Tuning a minibinder against a Flavobacteriaceae response regulator

The target is a response regulator from Flavobacteriaceae, possibly one domain of it, with this sequence: MKMEKLKILLVDDDEDDRQFFADALDSLDMNTELVQLTDGEACLEYMNLYKNDGPNLLFLDLNMPIMNGFQCLERIRQQAEFNDVTIAIYSTSGAEKDIDETFNKGANIYLKKPASFQDLKNSLRQVIKTNWTYQKNDFSKENFLLKV

The starting binder has this sequence: QSLKLVIITSDGTPLYIATINIPGLRMPNFFVIITDDDEDEEKLEKIFKRLAKLFKKKLKKFLKKKQ

The two are predicted to dock like this:
Amino acid sequence: MKMEKLKILLVDDDEDDRQFFADALDSLDMNTELVQLTDGEACLEYMNLYKNDGPNLLFLDLNMPIMNGFQCLERIRQQAEFNDVTIAIYSTSGAEKDIDETFNKGANIYLKKPASFQDLKNSLRQVIKTNWTYQKNDFSKENFLLKV
Amino acid sequence: QSLKLVIITSDGTPLYIATINIPGLRMPNFFVIITDDDEDEEKLEKIFKRLAKLFKKKLKKFLKKKQ
């Protein structure tokens, strides 16, 4: 049985953060494809070039040069063809104003960048599970609550 | 259509969940905050209540435009 590959786009201007993310994702041993970009303008160019084969899940940093994450998020959500892309904010910021603004602009997930490798692995696993759960509307099945 | 608003820990423990049924409104159908296990519970509750209020405000604005 073939499993479909999860197409993930990471947009973050910090090389160390991108490598930290990539290493954590690889360690999960999940069937994923990762594309890494460095700013919001590159993100938009990529998504428009690959409209028919674009990412299922986008991790978007807020603080980037050229086009920041808030601008990028807004631009993506203005294009109806990208409404089904899950957008996870991936930021060093835990500020309430940033959470509120990204919520208002149509983000699906807010993740403050974890400091430890193990925390990042756990968070990525949770983001991927969240994407799967809510894109399929399977929330009511409650598979993750059986351990109560 | 429904909106799911969730705060959940990185290990998958749900802390706050709300579901709001929105007939005919086109919006992203979920917003989830992934938080640390040791985050201040009072802070998380305030964030959750504020986001729910922001969403209700957007819903009221949408309904007025349908008039």
């Amino acid at each position: 049985m073939k499993m479909e590959k999860l197409k993930i786009l990471l947009v973050d201007d910090d090389e160390d953060d991108r490598q930290f993310f990539a290493d954590a994702l690889d360690s999960l041993d999940m069937n994923t494809e990762l594309v890494q970009l460095t700013d919001g303008e590159a993100c938009l160019e990529y998504m428009n070039l690959y409209k028919n084969d674009g990412p299922n899940l986008l991790f978007l940093d807020l603080n980037m040069p050229i086009m920041n994450g808030f601008q990028c998020l807004e631009r993506i959500r203005q294009q109806a063809e990208f409404n089904d892309v899950t957008i996870a904010i991936y930021s060093t910021s835990g500020a309430e104003k940033d959470i509120d603004e990204t919520f208002n602009k149509g983000a699906n997930i807010y993740l403050k960048k974890p400091a430890s490798f193990q925390d990042l692995k756990n968070s990525l696993r949770q983001v991927i599970k969240t994407n799967w759960t809510y894109q399929k509307n399977d929330f009511s099945k409650e598979n993750f609550l059986l351990k109560v | 259509q429904s909106l799911k608003l969730v705060i959940i820990t990185s290990d998958g423990t749900p802390l706050y969940i709300a579901t709001i049924n929105i007939p005919g409104l086109r919006m992203p159908n979920f917003f989830v905050i992934i938080t640390d296990d040791d985050e201040d519970e009072e802070k998380l509750e305030k964030i959750f209540k504020r986001l729910a209020k922001l969403f209700k405000k957007k819903l009221k604005k949408f309904l007025k435009k349908k008039q």

Every structure and every verdict on binding here is a computed prediction, and none has been measured.

Q: Binder F55, in the helix, rests against target F103. What does F55Q do to the starting design?

A: The variant ranks better and becomes the parent sequence. Q55 still lies against F103. Binder K58 now packs on F103 too and hydrogen-bonds to its backbone, and binder P28 reaches target R77, while binder S10 loses target S123. Position 55 evidently needs no aromatic ring, and the slimmer glutamine may let the helix settle around F103.

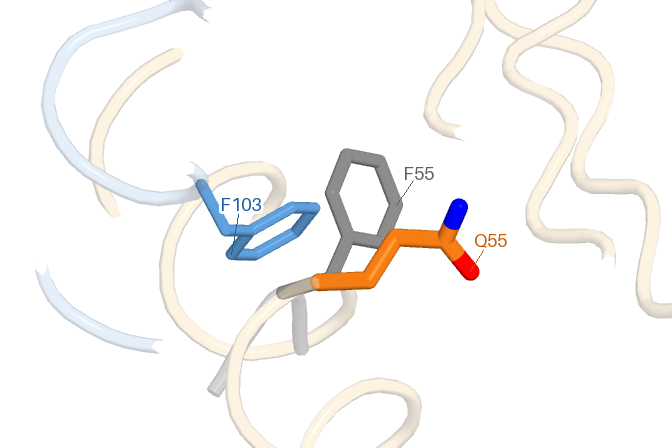
F55Q beside target F103, with the old side chain in gray, the new one in orange and target residues in blue. The close-ups each come from a single predicted structure, whose polar contacts are dashed; the text counts only contacts that most of the models share.

Q: Binder T9, in the first strand, grazes target Q126. Among the binder's loop residues, S10 sits against target N122 and L25 has no lasting contact. How does T9D/S10T/L25I fare?

A: It ranks far worse, and the parent sequence is kept. The complex can no longer be modelled with confidence. A new charge at 9 or an extra methyl group at 10 could disturb this edge of the interface, but the three mutations cannot be judged separately.

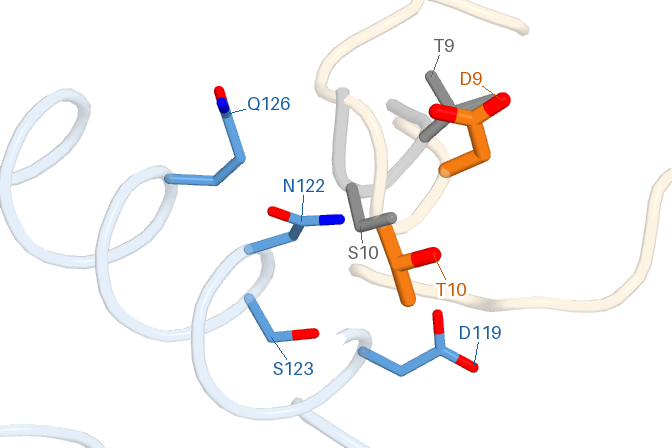
S10T and T9D near target D119, N122, S123 and Q126.

Q: Binder N29, in a loop, brushes target Y134. In the binder's helix, I47 leans on target E96, and K58 packs on target F103 and bonds to its backbone. What follows from N29H/I47W/K58Y?

A: Predicted affinity falls steeply, so the variant is dropped. No reliable pose emerges. All three mutations put rings at the interface, which may crowd it, and tyrosine gives up the flexible amine of lysine. Any of them could be responsible.

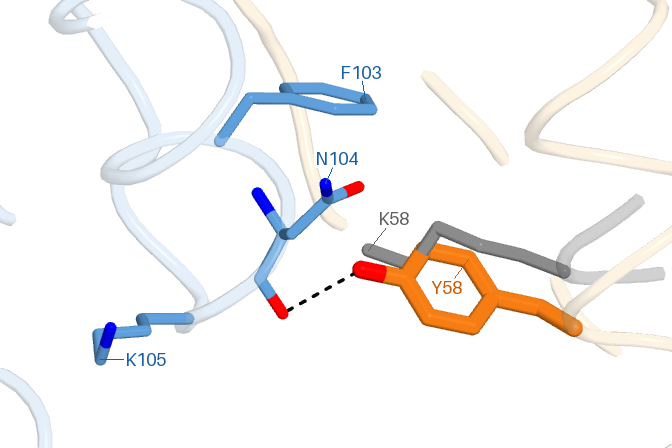
K58Y alongside target F103, N104 and K105.

Q: What about S10I alone, at the binder's loop serine that touches target N122?

A: This is expected to hurt badly, and the parent sequence stands. The binder's placement becomes uncertain. Isoleucine branches close to the backbone, as did the threonine tried here earlier, so the loop may need a small, unbranched residue. Losing the serine hydroxyl cannot explain both variants, since threonine has one.

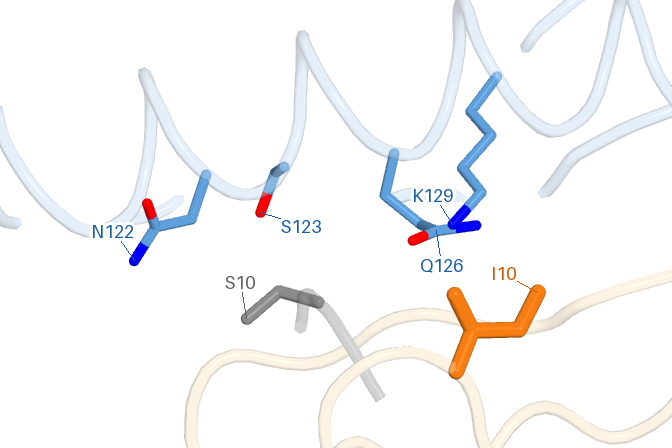
S10I laid onto the parent's pose, near target N122, S123, Q126 and K129.

Q: Binder L5, in the first strand, makes no consistent contact with the target. What is the effect of L5I?

A: The variant ranks worse and is set aside. I5 does reach target F103, but binder K58 stops packing on that ring, binder P28 leaves target R77, and binder V32 leaves target Y134. In this background, the new contact may not make up for the losses elsewhere.

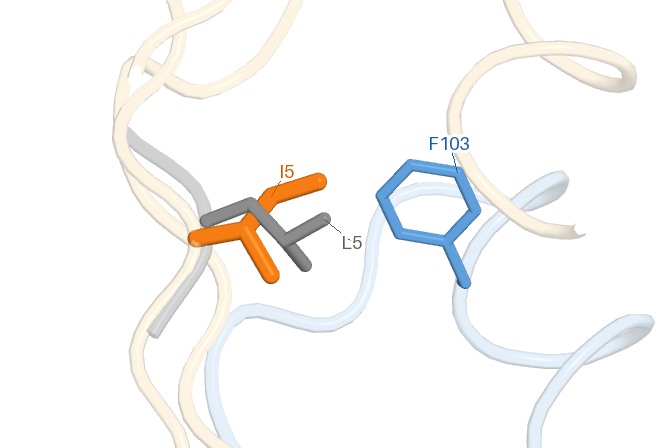
L5I next to target F103.

Q: Binder F31, in the third strand, nestles among target I99, F103, A107, N108 and Y110. Binder R26, in a loop, skims target N83, and binder L54, in the helix, lies on target D100 and F103. How does R26A/F31M/L54V compare with the parent sequence?

A: It ranks far worse and is discarded, with no dependable model of the complex. F31M is a natural suspect, because flexible methionine would fill a largely hydrophobic pocket less snugly than a flat ring. Yet the other mutations also shorten side chains near the target, so the blame is unsettled.

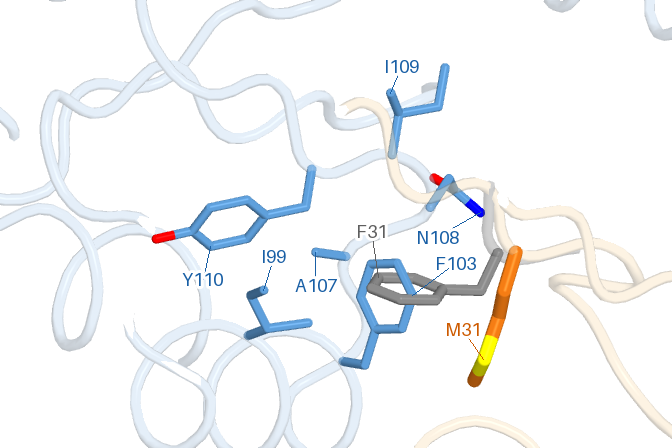
F31M among target I99, F103, A107, N108, I109 and Y110.

Q: In the binder's helix, R50 forms salt bridges with target E96 and D100, and L51 packs on target I99, D100 and F103. Binder R26 only just meets target N83. What comes of R26E/R50K/L51H?

A: Predicted affinity falls, and the parent sequence stays. K50 hardly reaches E96 and makes no salt bridge. H51 hydrogen-bonds to D100 and keeps F103 but lets go of I99, while E26 has no lasting contact. Among other shifts, binder D36 comes close to the similarly charged target D119. Arginine's broad charged tip may span the helix-facing acids better than lysine, and leucine may suit I99 better than histidine, though neither is tested alone.

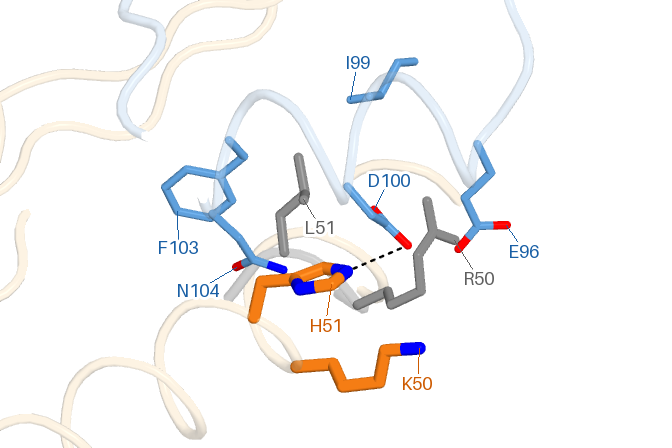
L51H and R50K facing target E96, I99, D100, F103 and N104.

Q: In the binder's first strand, L5 has no regular target contact and V6 grazes target Y134. Binder D11, in the following loop, brushes target Q126. Where does L5I/V6T/D11S land?

A: It ranks better and takes over as the parent sequence. I5 packs on target F103, while T6 and S11 keep the faint contacts of their predecessors. Binder G12 loses its backbone hydrogen bond to Q126, binder V32 leaves Y134, and binder L51 leaves target D100. Since L5I alone ranked worse, the gain presumably depends on V6T, D11S or the combination. The contacts do not reveal why.

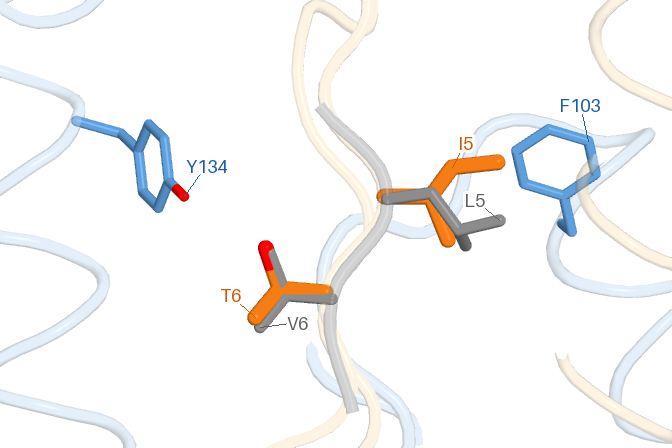
L5I and V6T with target F103 and Y134.

Q: Binder L54 lies along the helix against target D100 and F103. What happens with L54E?

A: Predicted affinity falls sharply, and the mutation is not kept. The prediction finds no convincing pose. Glutamate would put a negative charge right beside D100, so repulsion is the likely cause.

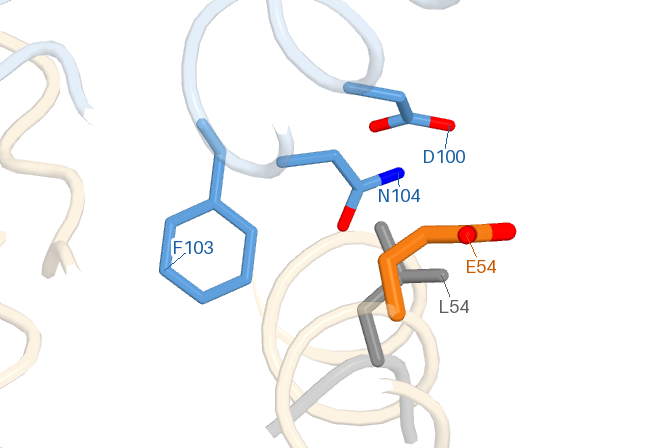
L54E laid onto the parent's pose, by target D100, F103 and N104.

Q: Binder L3, in the first strand, touches target F103. Binder D40, in a loop, and L59, in the helix, have no persistent target contact. What does L3M/D40E/L59V bring?

A: The variant ranks far worse, leaving the parent sequence in place. The binder shifts on the target, although M3 still meets F103 and neither E40 nor V59 engages. Binder K58 trades packing on F103 for a hydrogen bond to the backbone of target N104, and binder L51 regains target D100. These mild substitutions may alter the binder's own packing, but the contacts hardly account for so large a drop.

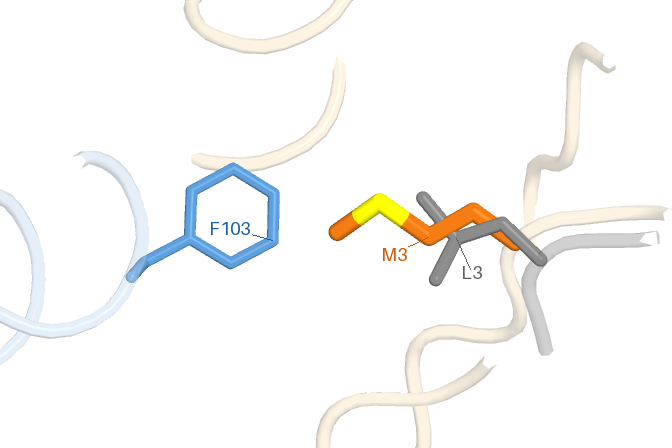
L3M against target F103.

Q: In the binder's first strand, S2 stays clear of the target and I5 touches target F103. Binder L51, in the helix, covers target I99 and F103. What is the verdict on S2G/I5V/L51Y?

A: The set is expected to hurt a great deal and is abandoned. No trustworthy pose is found. Tyrosine may be too large for the space beside I99 and F103, which would fit the earlier result with a histidine ring here. However, glycine can loosen a strand and valine has a shorter reach, so those mutations may contribute.

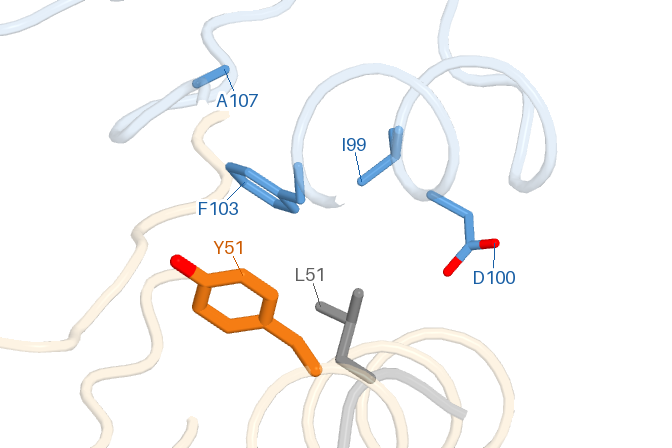
L51Y near target I99, D100, F103 and A107.

Q: Binder T6 lightly touches target Y134, and binder M27, in a loop, rests on target N83. Which way does T6V/M27F move the design?

A: It ranks worse, so the parent sequence is unchanged. F27 keeps N83 and adds target R77, but V6 has no stable contact and binder K58 slips off target F103. Restoring valine may undo part of the earlier gain, or the ring may suit this polar patch poorly.

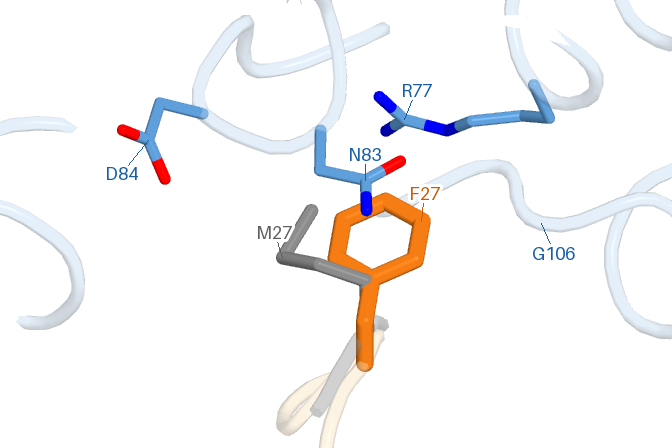
M27F with target R77, N83, D84 and G106.

Q: Binder M27 lies on target N83, while binder A52, in the helix, has no regular contact with the target. What results from M27P/A52V?

A: Predicted affinity rises, and this variant is the new parent sequence. P27 keeps N83, V52 remains off the interface, and binder L54 and K58 both stop packing on target F103. The contacts offer no explanation for the gain. Proline next to binder P28 might stiffen the loop, or valine might improve the binder's internal packing.

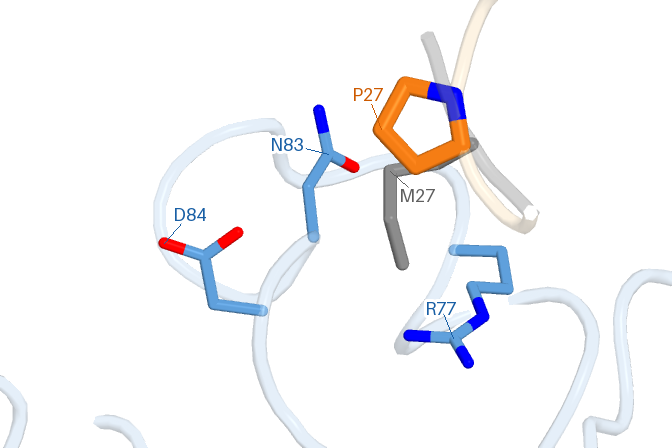
M27P with target R77, N83 and D84.

Q: Binder L44 sits in the helix without a steady hold on the target. What does L44V do?

A: The variant ranks about the same, and the parent sequence is retained. V44 also stays off the target, which probably explains why a smaller hydrophobic side chain is tolerated.

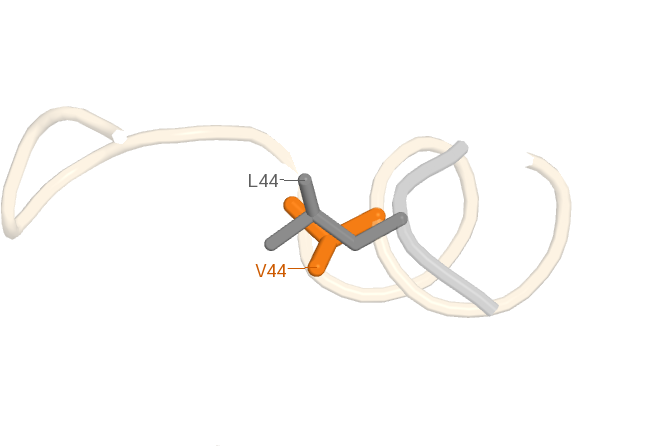
L44V, with no target residue close enough to be drawn.

Q: Binder L54 now packs only on target D100. How does L54K turn out?

A: Predicted affinity holds roughly level, and leucine stays. K54 forms a salt bridge with D100 and binder I33 picks up target I99, but binder R50 loses its own bridge to D100. One ion pair seems simply to replace another. The contrast with L54E supports the idea that this site objects to negative charge rather than to charge in general.

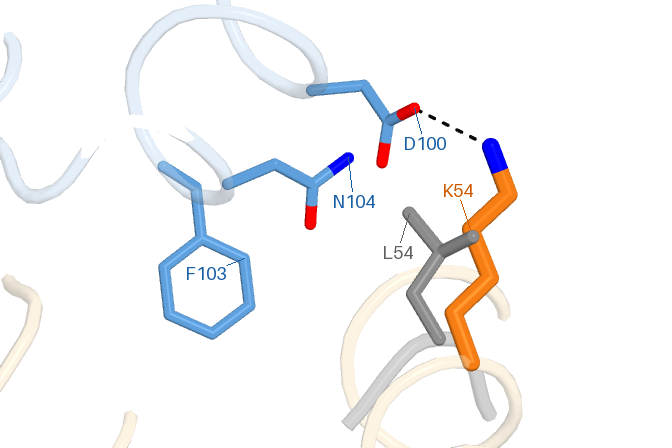
L54K beside target D100, F103 and N104.

Q: Binder E45, also in the helix, has no sustained contact with the target. What is the effect of E45K?

A: The mutation is expected to help and is carried into the parent sequence. K45 does not engage the target either, and the only new contact is between binder S10 and target S123. The charge reversal may ease repulsion within the binder's acidic stretch, or from target E96 and D100 at a distance. The contacts alone do not explain it.

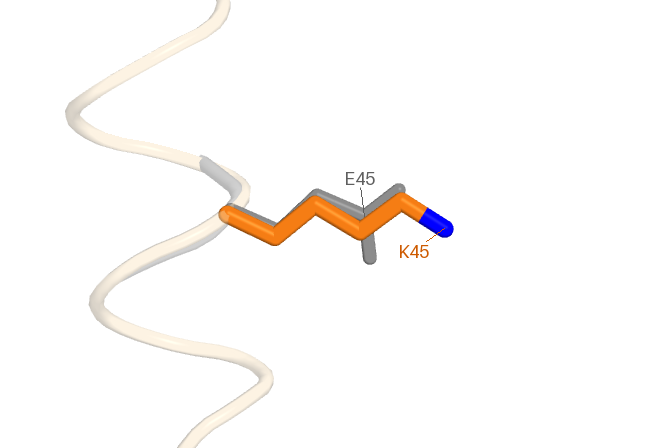
E45K, with no target residue near enough to be drawn.

Q: Binder S10 now rests on target S123 rather than N122. How does S10I behave in this background?

A: Once more it ranks far worse, and serine is kept. The pose is again unreliable. The same result in two backgrounds strengthens the inference that this loop cannot accommodate a bulky, branched side chain.

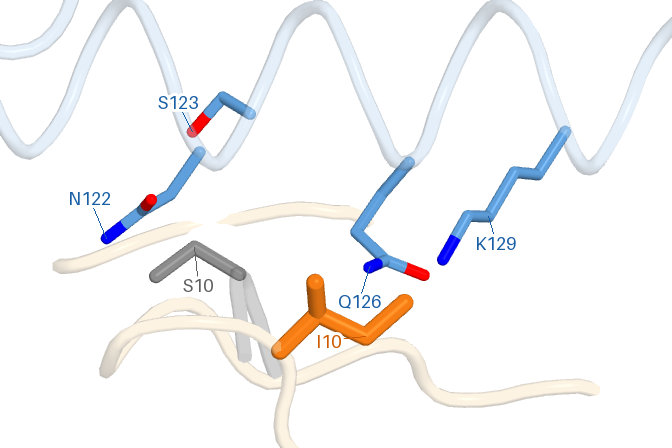
S10I laid onto the parent's pose, among target N122, S123, Q126 and K129.

The best design overall carries L5I/V6T/D11S/M27P/E45K/A52V/F55Q. It ranks far better than the start, and its interface is predicted with confidence. Its sequence is: QSLKITIITSSGTPLYIATINIPGLRPPNFFVIITDDDEDEEKLKKIFKRLVKLQKKKLKKFLKKKQ

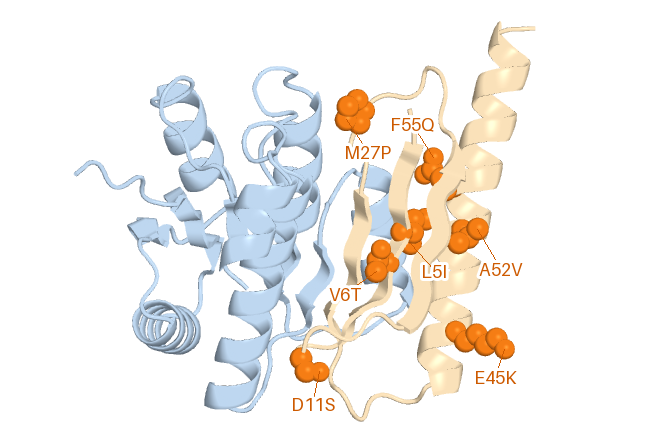
The whole final complex, with the target in pale blue, the binder in pale orange and the side chains that differ from the start as orange spheres.

The predictions favor a binder that pairs a strand with the target's own and covers the neighboring surface with hydrophobic side chains. Binder V32 and I34 make backbone hydrogen bonds with target Y110, and F30 and V32 bond to target N108. Binder F30 lies on target I109, T130 and Y134, while I34 covers target I109, L111, Q126 and V127. Binder F31 fills the pocket by target I99 and F103. The case for these residues rests mainly on their modelled contacts, as none was mutated alone.

Around target F103, the favored binder has aliphatic L3, I5 and L51, with glutamine preferred to phenylalanine at 55. Binder I33, I47 and L51 cover target I99. The acidic target pair E96 and D100 appears best served by arginine at binder 50, with leucine or lysine at 54. Away from direct contact, lysine is favored over glutamate at binder 45.

The clearest things to avoid in the binder are an acid at 54 and a large, branched residue in place of S10. With less certainty, since they come from combined mutations, the predictions also discourage rings at binder 51 and replacing F31 or R50. An added contact does not by itself raise predicted affinity, so each mutation has to be judged with the rest of the interface.